# Designing a minibinder against a PQQ-dependent sugar dehydrogenase

A backbone hydrogen bond offers little advantage over the bond to water it replaces, unless the surrounding side chains fit too. That is the problem posed by this site on a PQQ-dependent sugar dehydrogenase from Flavobacteriales, where a strand edge lies among nonpolar patches and polar loops. The binder has 72 residues. All structures and binding effects here are predictions from modelled interfaces, not measurements.

Target sequence (possibly one domain of the protein): MSRKTILKIIPLMTAFVFSNSSAQRGIPPKDITKITHSTNYPEHLDFLPEMVNLLKVPDGWMVSIAASGLGKPRMLYHTPNGNLYVTRRDTGDVLLLKDTNNDGKFEEVKTVAAEFKGVHGITMKDGLMYLCNNNELRRYTVNTDGTLSNKEMLFNDMPSAGQHPNRTMDFGPDGKLYISIGTLCNDCKESDREAATMIQVDPSTGKRMIF

Starting binder: MSLVITPPPDGRITVLAAASSGDDSLRVYLDLRFDDDDDADVVLLVVKPAPSPDGRARRTRDETLRVEVVPS

A model of the two together, with the target as the first chain:
């Protein structure tokens, strides 16, 4: 069940949904390309603050706790001013974390969007924040303090992606928004082409098409 | 530039974001988990350059940071 695609929008970077660094306007740099994970399945342990010392980093670097009590974050979006947005799929909200003293830790946490069960994908362009779950794409005005206003539903009828309900989003160089779908299982039915493919959205009209 | 991070033997690292902020200081946000339960609460960690002994050296040279996680 492999689909040959001309995906210039979320090709290899989508495989590393967290590999980025914001170089300018909160857009993650495209240069973070190699993240290697080790897979270990230890006993469940509660996190203790001293566990940060178990992580090895090179000399000249340090590790500390930036935030806790975030629940189950899914996607992060970092902005140039040091703010961090976090989608919480199961809670159905988006948190704004502020580093008020520029030490890399977040002193303020507030909910800036809510009642969006399944929210996962997040991106920004031109002062607007885009959020999606499997079915709905929402857009908000981003206020200067990082809060959101003027909620707008662009559409809410994208088909669910079955066993892979996690959609991701980013803008391409053509200014269009691309919404990807997680890979369906090997034997998943493809009852709707939008559930198995990438969706391109024209942000000016709200029209979408399948790739 | 490259930052190599090694988890402990029974740990799993997810790199969540890498950023330059404020004073052009580099920061990598990640979690460290010791189970395979996607429902576990996440503690957000930050990895950043340590302060230099002679003041805060600014990282102004490289606009790109590559992060690599290497098993222990």

At the outset, binder residues 42–50 run along target residues 60–71, pairing backbone to backbone. Each mutant is compared with the parent sequence, meaning the best design so far.

## Mutant 1

Applied together, T6->S, A17->S, S20->V and G22->P are predicted to benefit binding. Binder S17 reaches target M75 and L76, which alanine did not, and hydrogen-bonds to the L76 backbone. Binder P22 gains contact with target H78, T79 and P80, while V20 grazes H78. Binder S6 loses threonine's backbone bond and packing with target K56. The new contacts may outweigh that loss, but the pose shifts and no replacement is isolated. All four are carried forward.

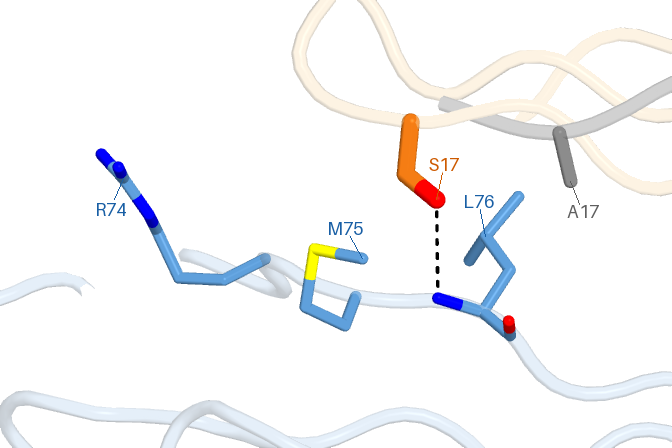
A17->S near target R74, M75 and L76, with the old binder overlaid on the new pose (old side chain gray, new orange, target blue). Here and below, any dashes link polar atoms that lie close in one sampled model; only those that persist from model to model count as bonds in the text.

## Mutant 2

L45->V with R61->A likely makes a tighter binder. Binder L45 touched target L55, V63 and I65; valine instead meets V52 and V63. Its branched side chain favors strands, which may suit this paired segment. Binder A61 removes a positive charge close to target R3, plausibly easing repulsion. As the pose shifts, binder L3 and I5 regain nonpolar contacts lost in mutant 1. This becomes the parent sequence.

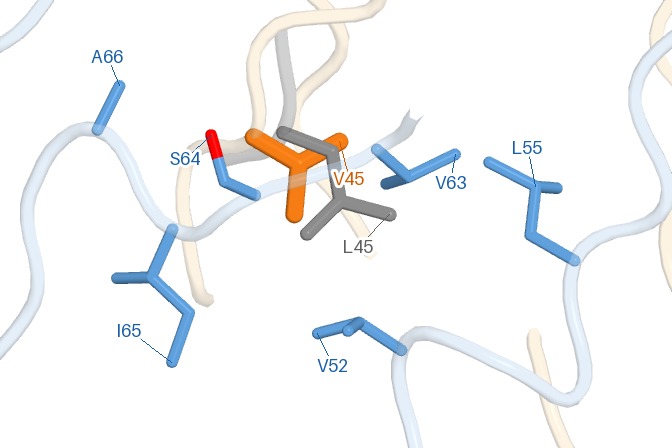
L45->V among target V52, L55, V63 and I65.

## Mutant 3

With V4->I and D10->E, affinity probably sinks below that of the parent sequence. Binder V4 brushed target K56, V57 and P58, whereas isoleucine holds no steady contact; position 10 has none either way. Binder L3 and I5 lose packing against target P58, W61 and L55, which binder L65 and V67 take over. Local contacts do little to explain the decline.

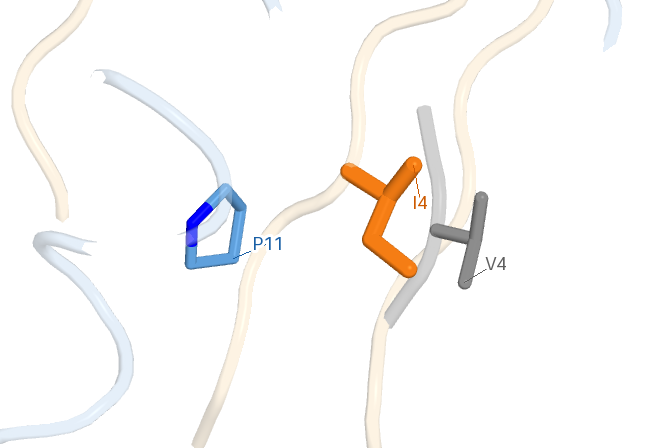
V4->I beside target P11.

## Mutant 4

For V15->Y and K48->R, the prediction is a decline in affinity. Binder V15 only grazed target L55, while tyrosine lies against R74, M75 and H120 and hydrogen-bonds to H120. Binder R48 keeps the backbone bond to target M62, trading packing there for a bond to the D103 backbone. However, the pose moves and binder I13 and A19 lose contacts with target L54 and L76. The gains may come at the expense of the wider fit.

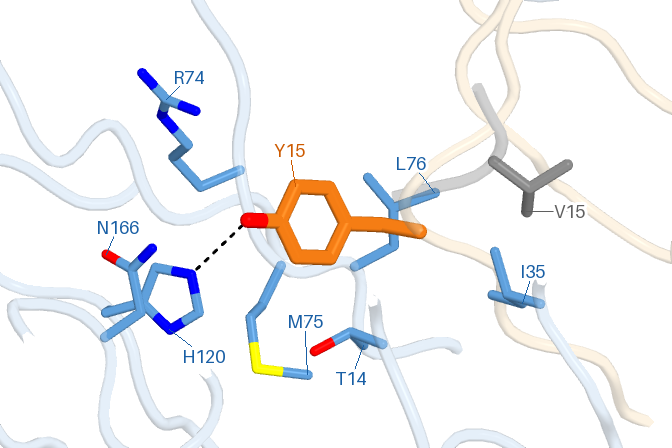
V15->Y near target R74, M75 and H120.

## Mutant 5

Next come R27->Q and L30->W, and modelled binding worsens. Binder R27 formed a salt bridge with target D99, hydrogen-bonded to N102 and rested against G104. Glutamine, shorter and neutral, merely brushes G104. Binder W30 is as loosely engaged as the leucine it replaces, just reaching target L76. Losing arginine's polar network is the likeliest cause.

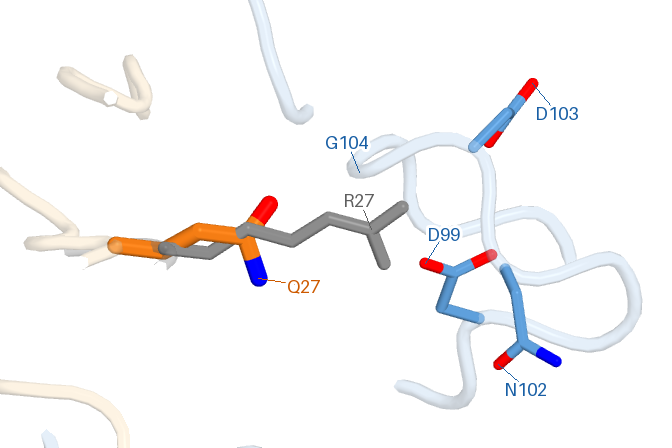
R27->Q facing target D99, N102, D103 and G104.

## Mutant 6

The binding outlook for V45->L with T64->Y is likely negative. Restoring binder L45 adds target I65 to valine's partners, V52 and V63. Binder Y64 loses threonine's contact with target K4, and in the shifted pose binder I5 and V47 leave target V57. This fits a preference for valine at 45, though neither this mutant nor mutant 2 changes that position alone.

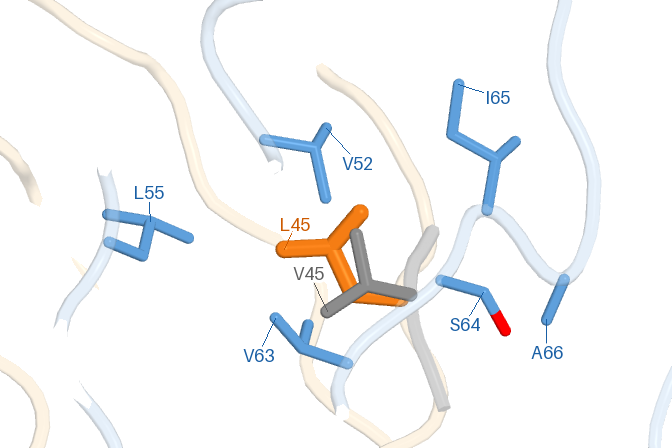
V45->L among target V52, V63 and I65.

## Mutant 7

Applied to this binder, L26->Y and D37->N are predicted to be roughly neutral. Binder Y26 keeps leucine's contact with target W61 and adds R3. Binder N37 settles against target H44, which aspartate hardly reached. These loop positions seem tolerant, but the extra contact brings no clear benefit, and the parent sequence stays.

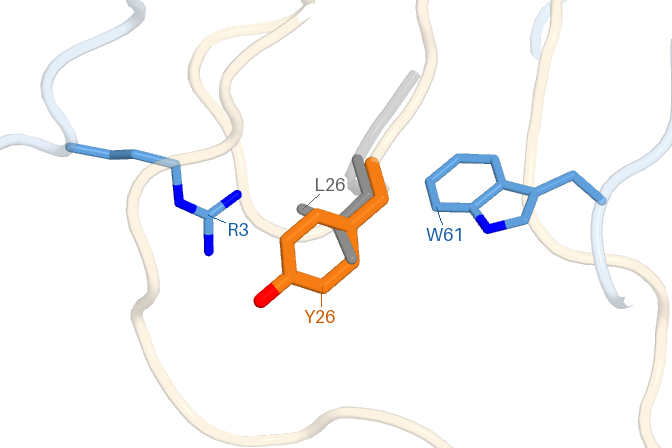
L26->Y beside target R3 and W61.

## Mutant 8

P22->G with K48->E likely makes the binder tighter than the parent sequence. Returning binder position 22 to glycine exchanges packing on target H78, T79 and P80 for a backbone hydrogen bond to H78, and binder D23 now meets P80. Glycine's flexibility may let this loop settle. Binder E48 retains the backbone bond to target M62 without lysine's packing, and gains no salt bridge that would explain a benefit. Both replacements are carried forward.

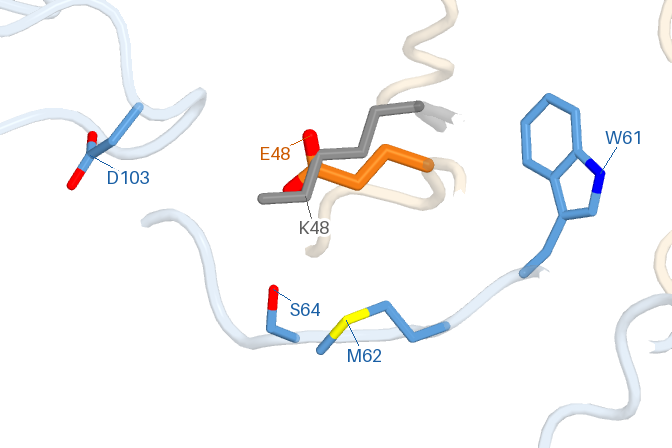
K48->E near target W61, M62, S64 and D103.

## Mutant 9

With S17->G and F34->P, affinity probably falls. Binder S17 was bonded to the target R74 backbone and touching M75; glycine loses both and only skims target L7. Binder F34 covered target F47 and M51, but proline reaches only F47. The pose also shifts. Both replacements can destabilize a strand, so folding as well as lost contact may contribute.

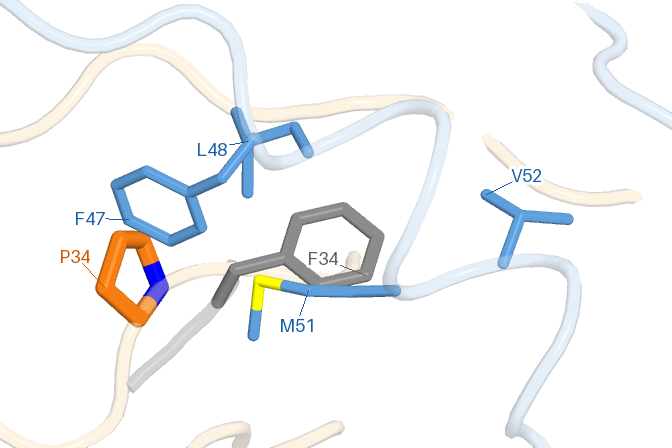
F34->P near target F47, L48, M51 and V52.

## Mutant 10

For S2->R and F34->P, a drop in affinity is expected. Binder position 2 makes no steady contact before or after, while P34 again keeps target F47 and loses M51 in a shifted pose. Two declines sharing this replacement suggest that the large aromatic ring suits this nonpolar patch better, although proline is never tried alone.

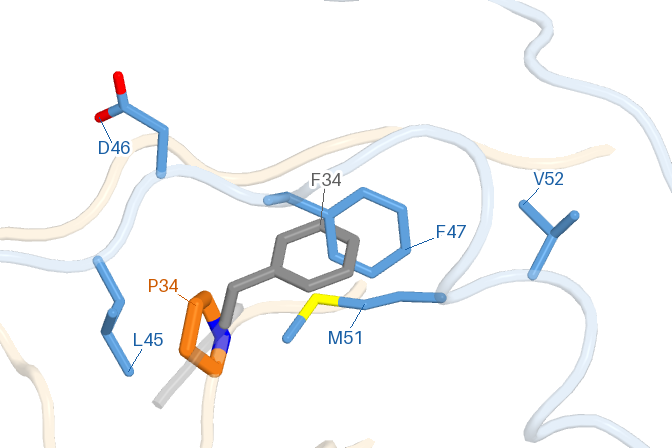
F34->P beside target L45, F47 and M51.

## Mutant 11

Here the replacements are L32->E and R56->F, and predicted binding worsens sharply. Neither binder position holds a steady target contact in either form, yet the binder adopts a different pose. Direct contacts cannot explain this. One possibility is that a charge in place of a strand leucine disturbs the binder's own fold.

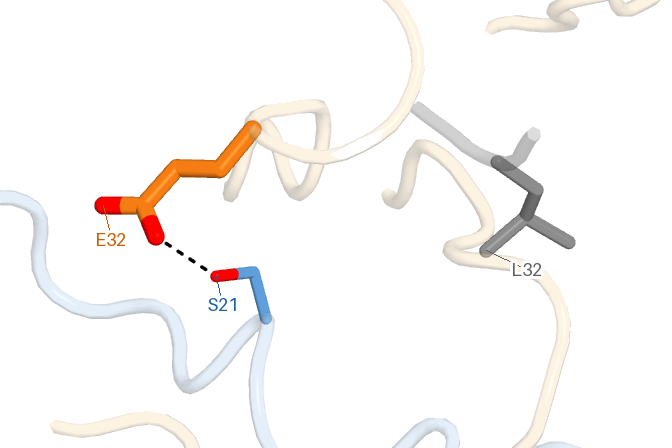
L32->E near target S21, with the old binder overlaid on the new pose.

## Mutant 12

The outlook for V20->L with A50->S is a large predicted loss in binding. Binder V20 lay against target D31, a contact leucine does not keep. Binder S50 preserves alanine's backbone bond to target G60. The pose shifts, separating binder P7, P9 and I13 from target L55, S38 and L54. Such modest chemical changes do not readily explain so large a loss.

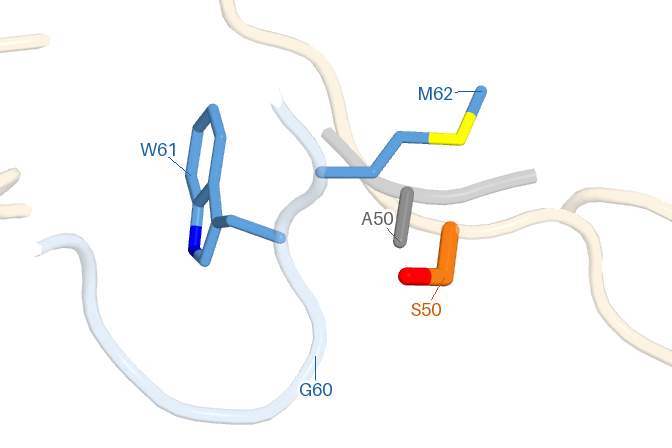
A50->S alongside target G60, W61 and M62.

## Mutant 13

Together, G11->D and D36->Y are predicted to be detrimental to binding. Binder D11 loses glycine's slight contact with target P42. Binder Y36 now rests on P42, where aspartate only brushed target Y41. Meanwhile binder L3 and I5 lose packing on target P58, W61 and L55. The loop may need glycine's conformational freedom, but either replacement could drive the shift.

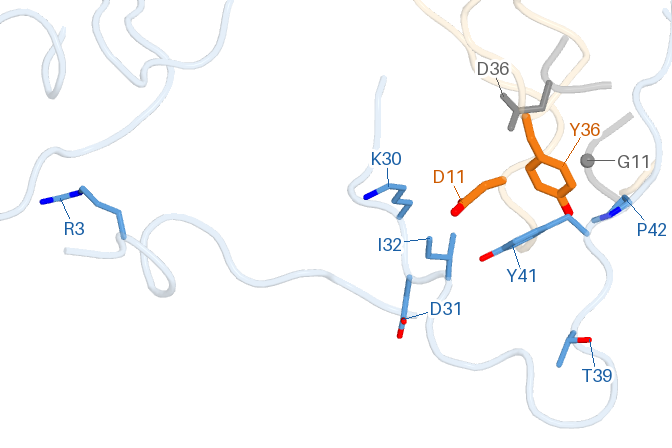
D36->Y and G11->D with target K30, D31, Y41 and P42.

## Mutant 14

L3->W, R12->Q, V20->H and D23->L likely make a much looser binder. Binder W3 meets the same target P58 and W61 as leucine, so its bulk finds no new partner. Binder Q12 gives up target L45, H20 gives up D31, and L23 gives up P80, leaving only glancing contacts for Q12 and H20. These scattered losses and the shifted pose may add up.

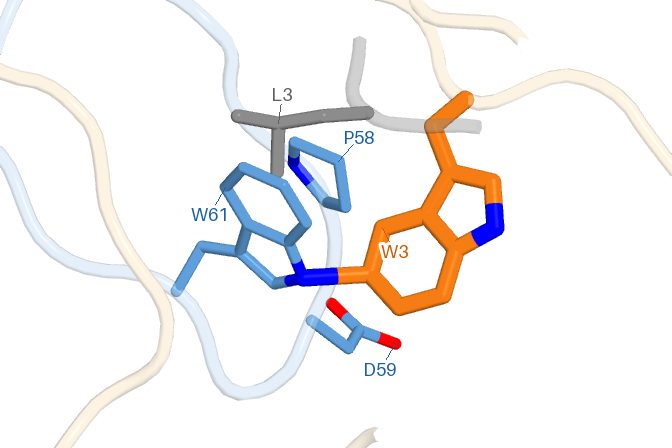
L3->W near target P58, D59 and W61.

## Mutant 15

With L16->V, V20->D, V45->A and P49->G, affinity probably sinks far below that of the parent sequence. Binder V16 improves on leucine's glancing contacts by reaching target L76. However, binder A45 loses valine's packing on target V52 and V63, G49 barely reaches the W61 that proline covered, and D20 leaves target D31, perhaps repelled by its charge. Smaller side chains plausibly leave the paired strand poorly supported.

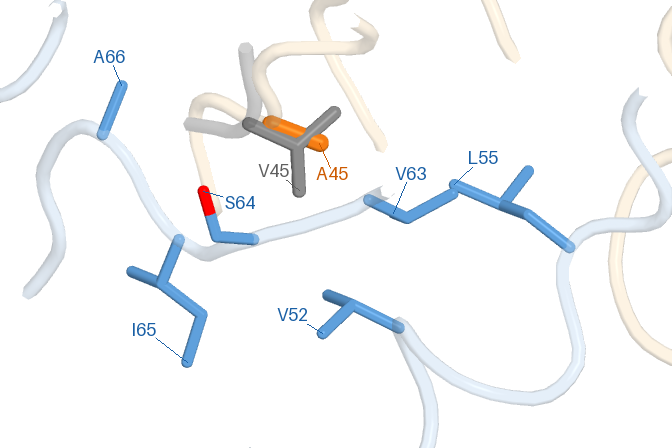
V45->A among target V52, L55, V63, S64 and A66.

## Mutant 16

For S6->Y, R27->M, F34->M and V47->W, the prediction is a steep decline in affinity. No reliable pose emerges, so the new contacts are unknown. In the parent sequence, binder S6 pairs with the target K56 backbone, R27 bridges to D99, F34 covers F47 and M51, and V47 meets V57 and V63. Methionine cannot form that salt bridge, and tryptophan may crowd the strand, but the causes cannot be separated.

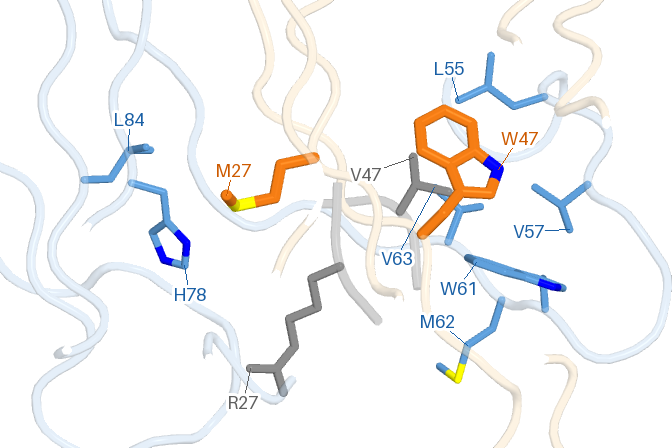
V47->W and R27->M with target L55, V57, V63 and H78.

## What the target wants

The best design is mutant 8, predicted to bind far better than the start, with a confidently modelled interface. It carries T6->S, A17->S, S20->V, L45->V, K48->E and R61->A.

Final binder: MSLVISPPPDGRITVLSAAVSGDDSLRVYLDLRFDDDDDADVVLVVVEPAPSPDGRARRTADETLRVEVVPS

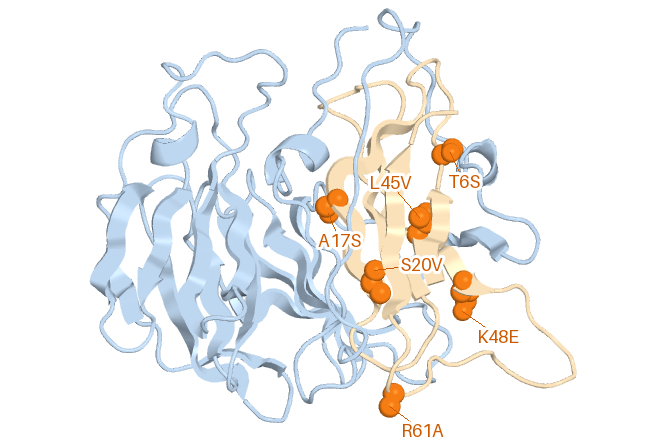
The final complex, with the target pale blue, the binder pale orange and side chains that differ from the start as orange spheres.

The predictions favor a binder strand whose positions 42, 44, 46, 48 and 50 pair with the target backbone from G71 to G60. Its side chains are mostly nonpolar and moderate in size: binder V43, V45 and V47 cover target F47, V52, V57, V63 and I65, while L44 reaches L76, L84 and F106. Position 48 keeps its backbone bond with either charge.

Around that strand, they favor arginine at binder position 27 for target D99 and N102, and phenylalanine at 34 for target F47 and M51. Binder L3, I5, I13 and P49 cover the nonpolar patch of target L54, L55, V57, P58 and W61. A small hydroxyl at binder 17, valine at 20 and glycine at 22 accompany the best result.

Because replacements always come in groups, the cautions are inferences. The predictions discourage proline at binder 34, removing the charge at 27, stripping side chains from the paired strand, and introducing charge at 32. They also give little support to adding bulky aromatics simply to gain contact.